Q: What are the two chains?

A: The target is a bacterial nucleotidyltransferase domain-containing protein: MNAQTHNISRLIRKNVNEIDDNAEIILYGSRARGDERIDSDWDILVLTDYPVSLEKEKIFRDKLYTLEINDTI

The starting design is an 87-residue minibinder: MKIYLSNKKEAEVPYLLKKSLKKGNTKEEAIKKIKKGKKYKIIYDGYMYTIIDVSYDEDKKIFKFISDKGLIITRSLEDLEDLIYLN

All structures and outcomes here reflect how a model pictures the interface, not laboratory measurement.

Q: How does the binder sit?

A: Its first strand pairs with the target backbone from Trp42 to Thr48, while binder Met1, Ile3 and Leu5 rest against the helix bearing target Phe60 and Leu64. At the other end, binder Ile84 and Leu86 pair with target Leu27 and Ile25. This design is the current lead.

Q: The first mutant carries Lys2Met, Ser6Met and Leu86Ser. Lys2 and Ser6 make backbone hydrogen bonds, and Leu86 packs against target Ser9, Ile12, Ile25 and Leu27. What happens?

A: The set is predicted to be neutral. Met2 reaches target Asp43 and Met6 covers target Leu45 and Leu47, but Ser86 has no stable contact. Gains and losses may cancel.

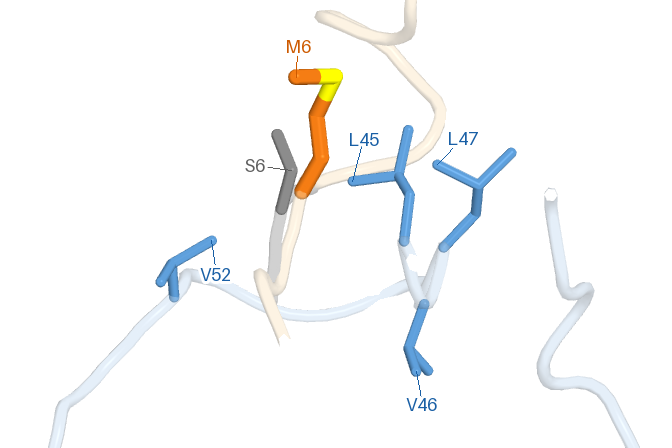
Ser6Met near target Leu45 and Leu47, with the old side chain gray, the new one orange and target residues blue. Dashes in these pictures mark polar contacts in a single prediction; the description keeps to bonds found in a majority of the models.

Q: And Leu5Met alone? Leu5 lies among target Val46, Thr48, Val52, Lys56, Glu57 and Phe60.

A: Computed binding holds steady. Met5 loses target Thr48 and Lys56 but keeps the others, so a flexible hydrophobic chain seems an adequate substitute.

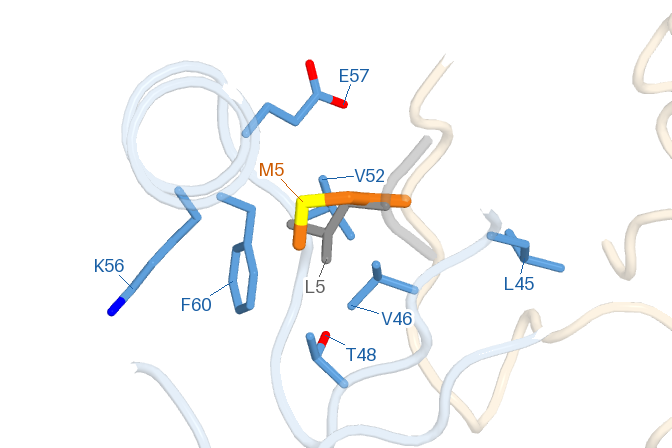
Leu5Met among target Val46, Val52, Glu57 and Phe60.

Q: What about Met1Tyr, Leu5Tyr and Lys8Arg? Met1 sits between target Ile12, Trp42 and Leu64, Leu5 meets target Phe60, and Lys8 forms salt bridges with target Glu24 and Asp49.

A: Computed binding goes down, and the binder cannot be placed reliably. Burying tyrosine hydroxyls in greasy sites might be costly, though no replacement is isolated.

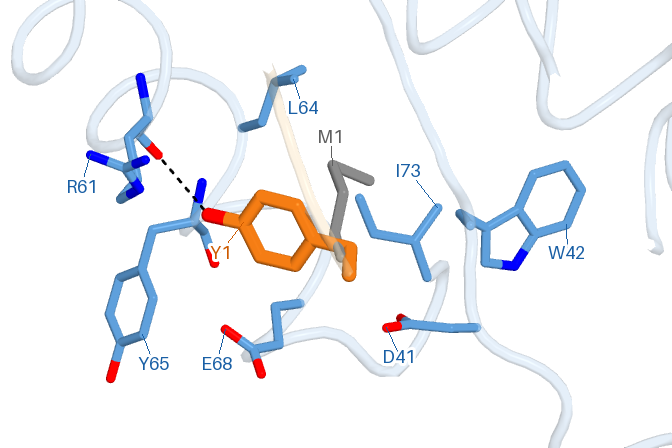
Met1Tyr near target Trp42, Leu64 and Glu68.

Q: Next come Tyr4Ala, Leu83Ile and Asn87His. Tyr4 pairs with the target strand, Leu83 touches target Ile26 and Tyr28, and Asn87 hydrogen-bonds to the backbone of target Ala23 and Ile25.

A: These are predicted to be deleterious. The binder's position becomes uncertain, so contacts cannot explain why.

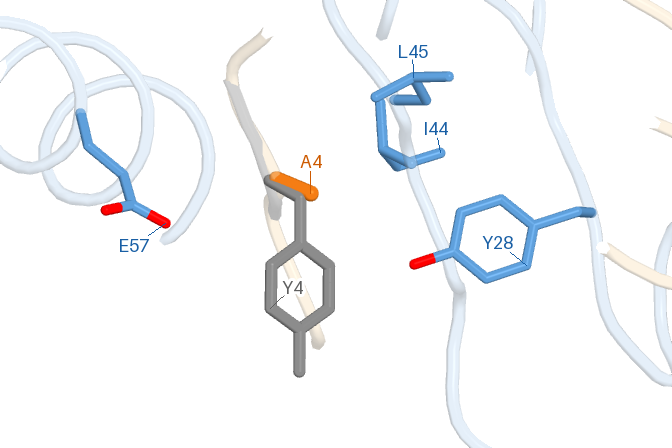
Tyr4Ala near target Tyr28, Ile44 and Leu45.

Q: How do Ile3Arg, Asp82Glu and Asn87Asp fare? Ile3 touches target Phe60 and Leu64, Asp82 meets target Arg33, and Asn87 lies against target Arg13 and Ile25.

A: Computed binding falls, with no trustworthy arrangement of the chains. A charge on the hydrophobic patch under binder position 3 is one plausible cause.

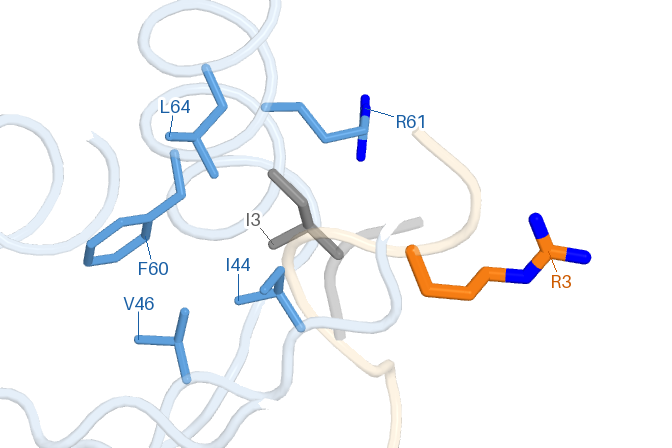
Ile3Arg near target Phe60, Arg61 and Leu64.

Q: What of Ile3Lys, Leu5Ile and Tyr15Leu? Ile3 and Leu5 share target Phe60, and Tyr15 covers target Ile26 and Leu47.

A: The prediction is deleterious, and the complex is poorly defined. Binder position 3 again receives a charge, although either other replacement could contribute.

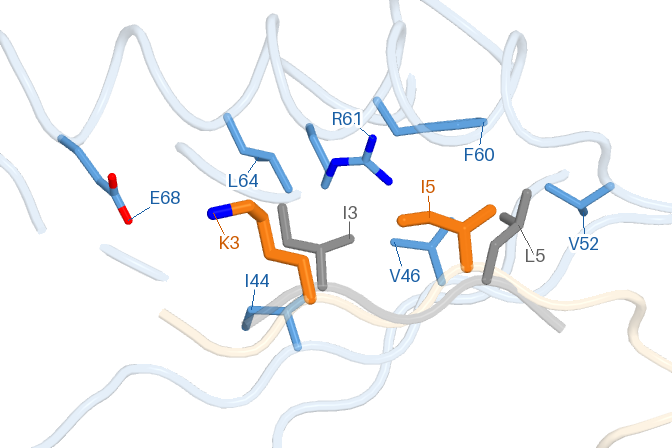
Leu5Ile and Ile3Lys near target Val46, Phe60 and Leu64.

Q: Consider Lys2Arg, Leu5Phe and Ile84Val. Lys2 bonds through its backbone, Leu5 lies by target Val46 and Phe60, and Ile84 touches target Met1, Leu27 and Ala32.

A: Computed binding hardly moves. Arg2 forms salt bridges with target Asp41 and Asp43, Phe5 reaches target Arg61, and Val84 stops packing against target Leu27. Exposed salt bridges often add little, since water competes for the charges.

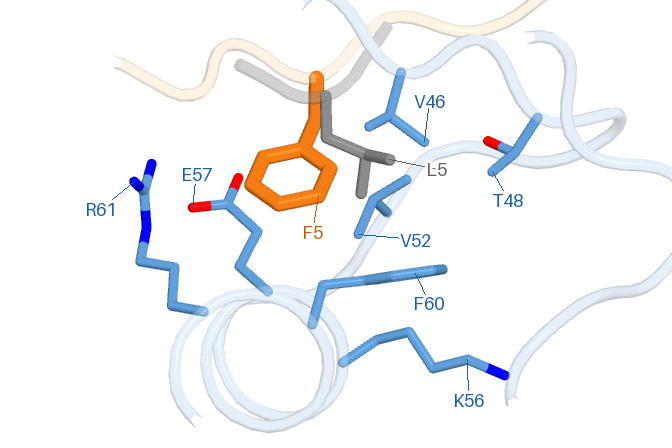
Leu5Phe among target Val46, Val52, Phe60 and Arg61.

Q: And Met1Phe, Asn7Glu and Tyr85Leu? Met1 occupies the pocket by target Trp42, Asn7 hydrogen-bonds to the backbone of target Tyr50, and Tyr85 rests on target Ile26.

A: The combination is predicted to be beneficial and becomes the current lead. Phe1 adds target Leu67, Glu7 lies against target Tyr50 and Pro51, and Leu85 only grazes the target. A fuller hydrophobic pocket may help, but the credit cannot be divided.

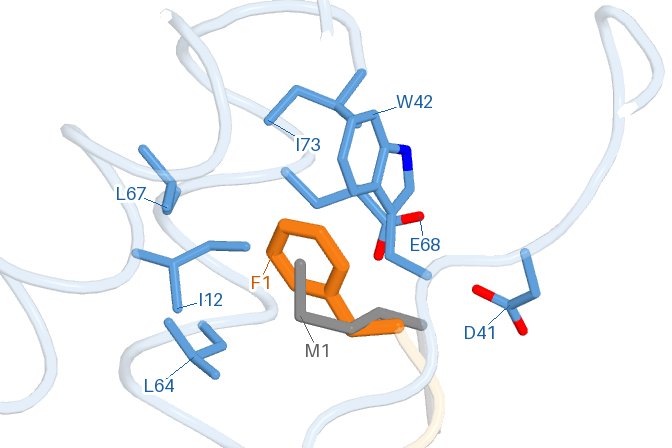
Met1Phe among target Ile12, Trp42, Leu64 and Leu67.

Q: On that design, what do Tyr4Phe, Leu5Met and Asn87Ala do? Tyr4 pairs with the target strand, Leu5 meets target Phe60, and Asn87 bonds to the backbone of target Ala23 and Ile25.

A: Their predicted effect is neutral. Phe4 touches target Tyr28, Met5 keeps most of its neighbors, and Ala87 trades the old hydrogen bonds for a backbone bond to target Arg13. The asparagine appears dispensable here.

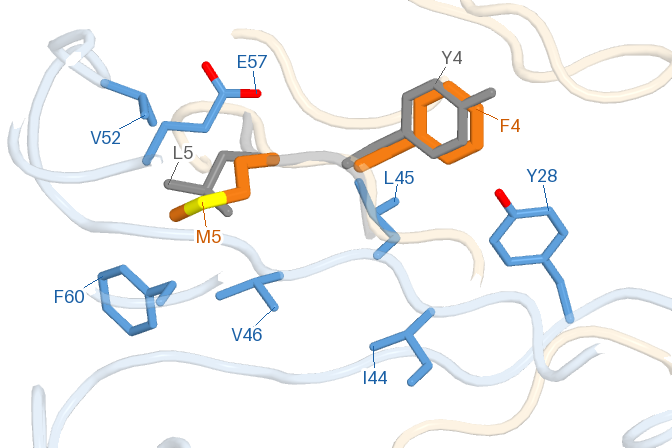
Leu5Met and Tyr4Phe near target Tyr28, Val46 and Phe60.

Q: What about Ile3Leu, Glu7Ala and Ile43Met? Ile3 now contacts target Val46, Phe60, Arg61 and Leu64, Glu7 covers target Tyr50 and Pro51, and Ile43 touches target Tyr28.

A: Computed binding goes down. Leu3 gains target Ile44 but leaves Leu64, Ala7 only skims the target loop, and Met43 has no lasting contact. Thinner packing at any of these sites could be responsible.

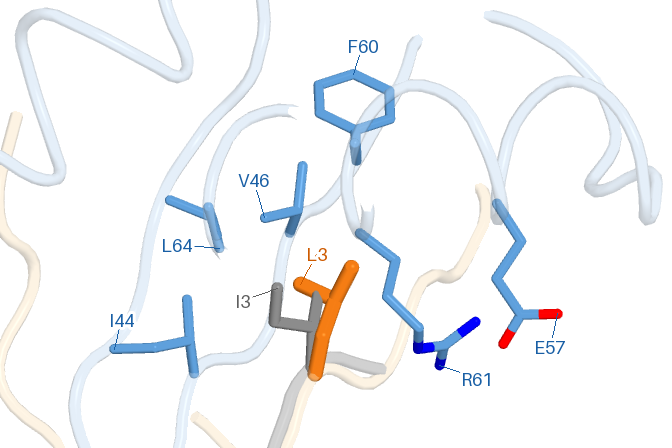
Ile3Leu near target Ile44, Val46, Phe60 and Leu64.

Q: Then Glu7Phe, Ile43Met and Leu86Ile? Glu7 is against target Tyr50, Ile43 against target Tyr28, and Leu86 between target Ile12, Ile25 and Leu27.

A: This mutant is predicted to be deleterious. With no dependable placement, the cause stays open, though Ile43Met recurs from the previous mutant.

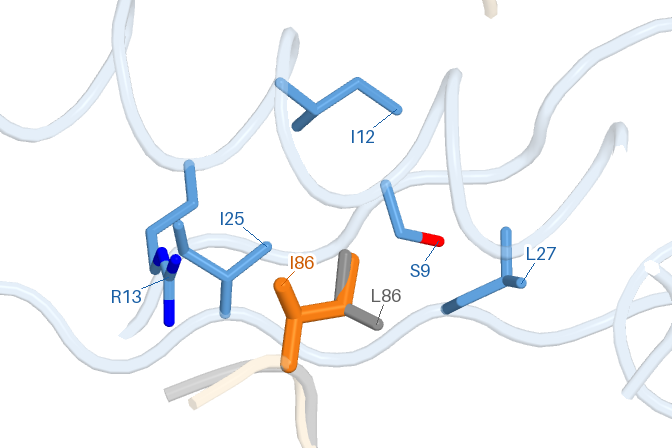
Leu86Ile near target Ile12, Ile25 and Leu27.

Q: What happens with Phe1Met, Lys61Asn and Ile84Phe? Phe1 fills the pocket by target Trp42, Lys61 has no regular partner, and Ile84 touches target Ala32.

A: Computed binding drops. Met1 misses target Ile12 and Leu67, Asn61 stays unengaged, and Phe84 adds target Met1. Binder Leu86 also loses target Ile12, so poorer coverage there may matter.

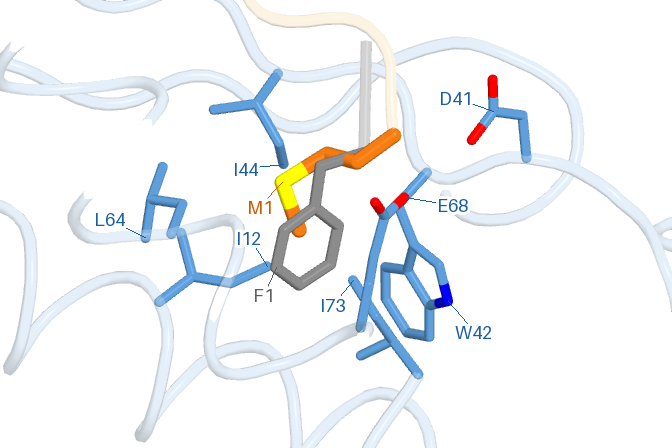
Phe1Met near target Ile12, Trp42 and Leu64.

Q: And Lys2Thr, Tyr4Met and Ile43Thr? Lys2 and Tyr4 pair with the target strand, and Ile43 leans on target Tyr28.

A: Together they are deleterious in the prediction. Strand pairing survives and Thr2 hydrogen-bonds to target Asp41, but Thr43 disengages. Losing hydrophobic bulk near target Tyr28 is a possible reason.

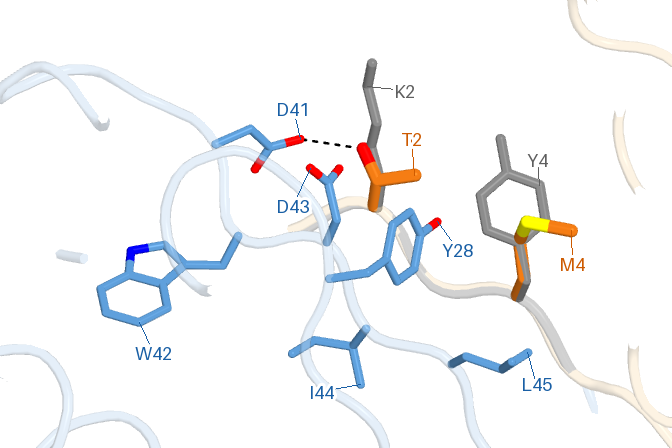
Lys2Thr and Tyr4Met near target Tyr28, Asp41 and Asp43.

Q: How about Glu7Met, Lys19Arg and Ile84Leu? Glu7 touches target Tyr50 and Pro51, Lys19 brushes target Glu24, and Ile84 pairs with target Leu27 beside Ala32.

A: Computed binding goes down sharply. No credible complex emerges, and the earlier contacts do not explain so large a loss.

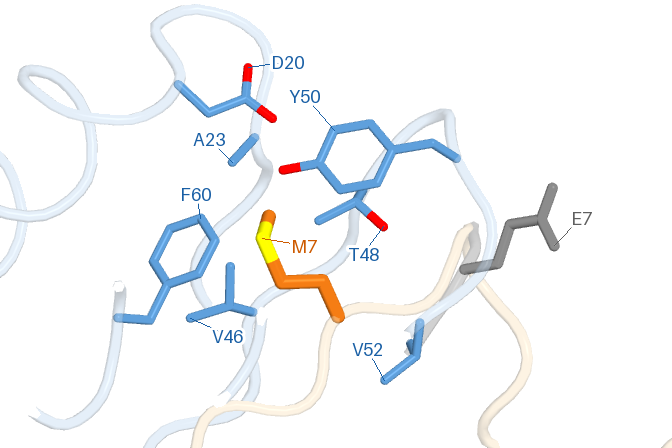
Glu7Met, laid onto the earlier design's pose, near target Thr48, Tyr50 and Val52.

Q: What do Ile43Phe, Leu83Phe and Leu86Phe give? The old residues touch target Tyr28, Ile26 and the pocket by Ile12, respectively.

A: A predicted deleterious effect. Phe43 and Phe83 both meet target Tyr28, Phe86 loses target Ile12, and binder Asn87 loses its bond to target Ala23. The rings may fit poorly and shift the binder's tail.

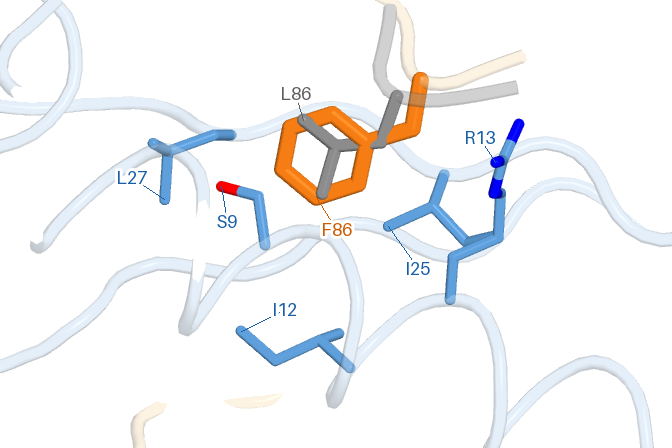
Leu86Phe near target Ser9, Ile12, Ile25 and Leu27.

Q: What about Ser6Val alone? Ser6 makes only backbone bonds, to target Val46 and Thr48.

A: Computed binding goes up, and this becomes the current lead. Val6 keeps those bonds and packs against target Leu45 and Leu47. Valine favors strands and covers this hydrophobic face, which probably explains the gain. Met6 reached the same leucines, but its mutant also gave up binder Leu86.

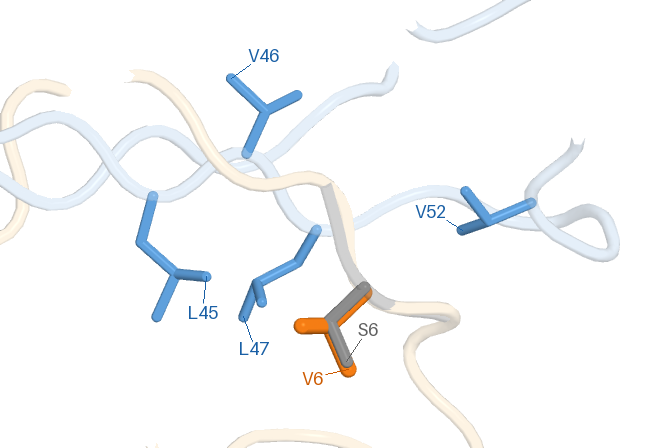
Ser6Val beside target Leu45, Val46 and Leu47.

Q: And now Phe1Met, Leu5Met and Leu16Val? Phe1 sits by target Trp42 and Leu67, Leu5 by target Val52 and Phe60, and Leu16 has no consistent contact.

A: The outcome is predicted to be neutral. Met1 loses target Leu67 but keeps Ile12 this time, Met5 retains target Phe60, and Val16 stays unengaged. Phenylalanine therefore seems not to be essential at binder position 1.

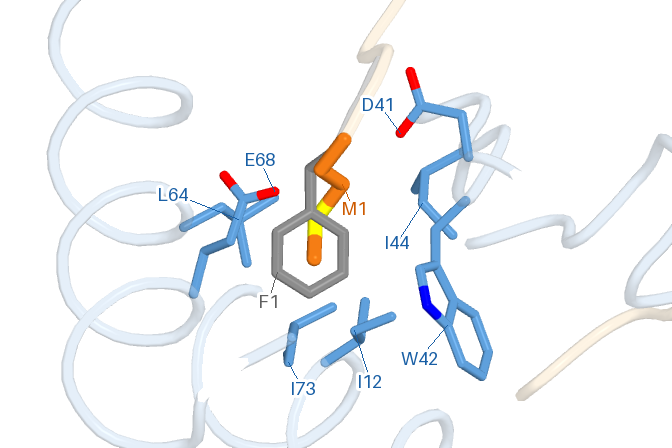
Phe1Met among target Ile12, Trp42, Ile44 and Leu64.

Q: What of Leu5Met, Glu7Tyr and Leu85Arg? Leu5 lies by target Val52 and Phe60, Glu7 touches target Tyr50 and Pro51, and Leu85 grazes target Glu24, Ile25 and Ile26.

A: Computed binding rises, making this the current lead. Met5 still meets target Val52 and Phe60, Tyr7 extends across target Asp49, Tyr50 and Pro51, and Arg85 touches target Ile26 and forms a salt bridge with Glu24. Leu5Met alone was neutral earlier, so the other replacements are likelier contributors, plausibly by suiting these acidic surroundings.

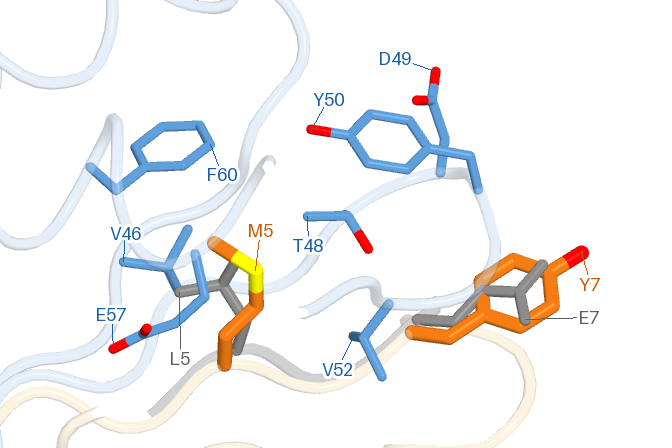
Leu5Met and Glu7Tyr near target Asp49, Tyr50, Val52 and Phe60.

Q: Which design is best overall?

A: That last one, with a confidently modelled interface and far better predicted binding than the start. It carries Met1Phe, Leu5Met, Ser6Val, Asn7Tyr and Tyr85Arg: FKIYMVYKKEAEVPYLLKKSLKKGNTKEEAIKKIKKGKKYKIIYDGYMYTIIDVSYDEDKKIFKFISDKGLIITRSLEDLEDLIRLN

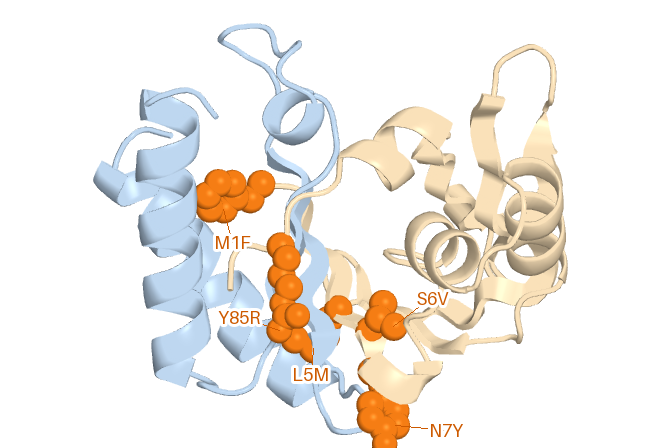
The final complex, with the target pale blue, the binder pale orange and side chains that differ from the start as orange spheres.

Q: What does this target want from a binder?

A: The predictions favor backbone pairing at both ends, through binder positions 2, 4, 6 and 8 and through 84 and 86, supported by hydrophobic side chains. The clearest evidence is for valine at 6, over target Leu45. Phenylalanine or methionine suits position 1 by target Trp42, isoleucine suits 3 by target Leu64, and leucine, methionine or phenylalanine suits 5 by target Phe60. Tyrosine at 7 and arginine at 85, facing target Tyr50 and Glu24, are favored as a pair, and leucine is the safest choice at 86.

The predictions argue against charge at binder position 3, tyrosines at 1 and 5, replacing binder Ile43, and crowding the tail with aromatic rings. Those warnings all come from combined replacements, so each remains tentative.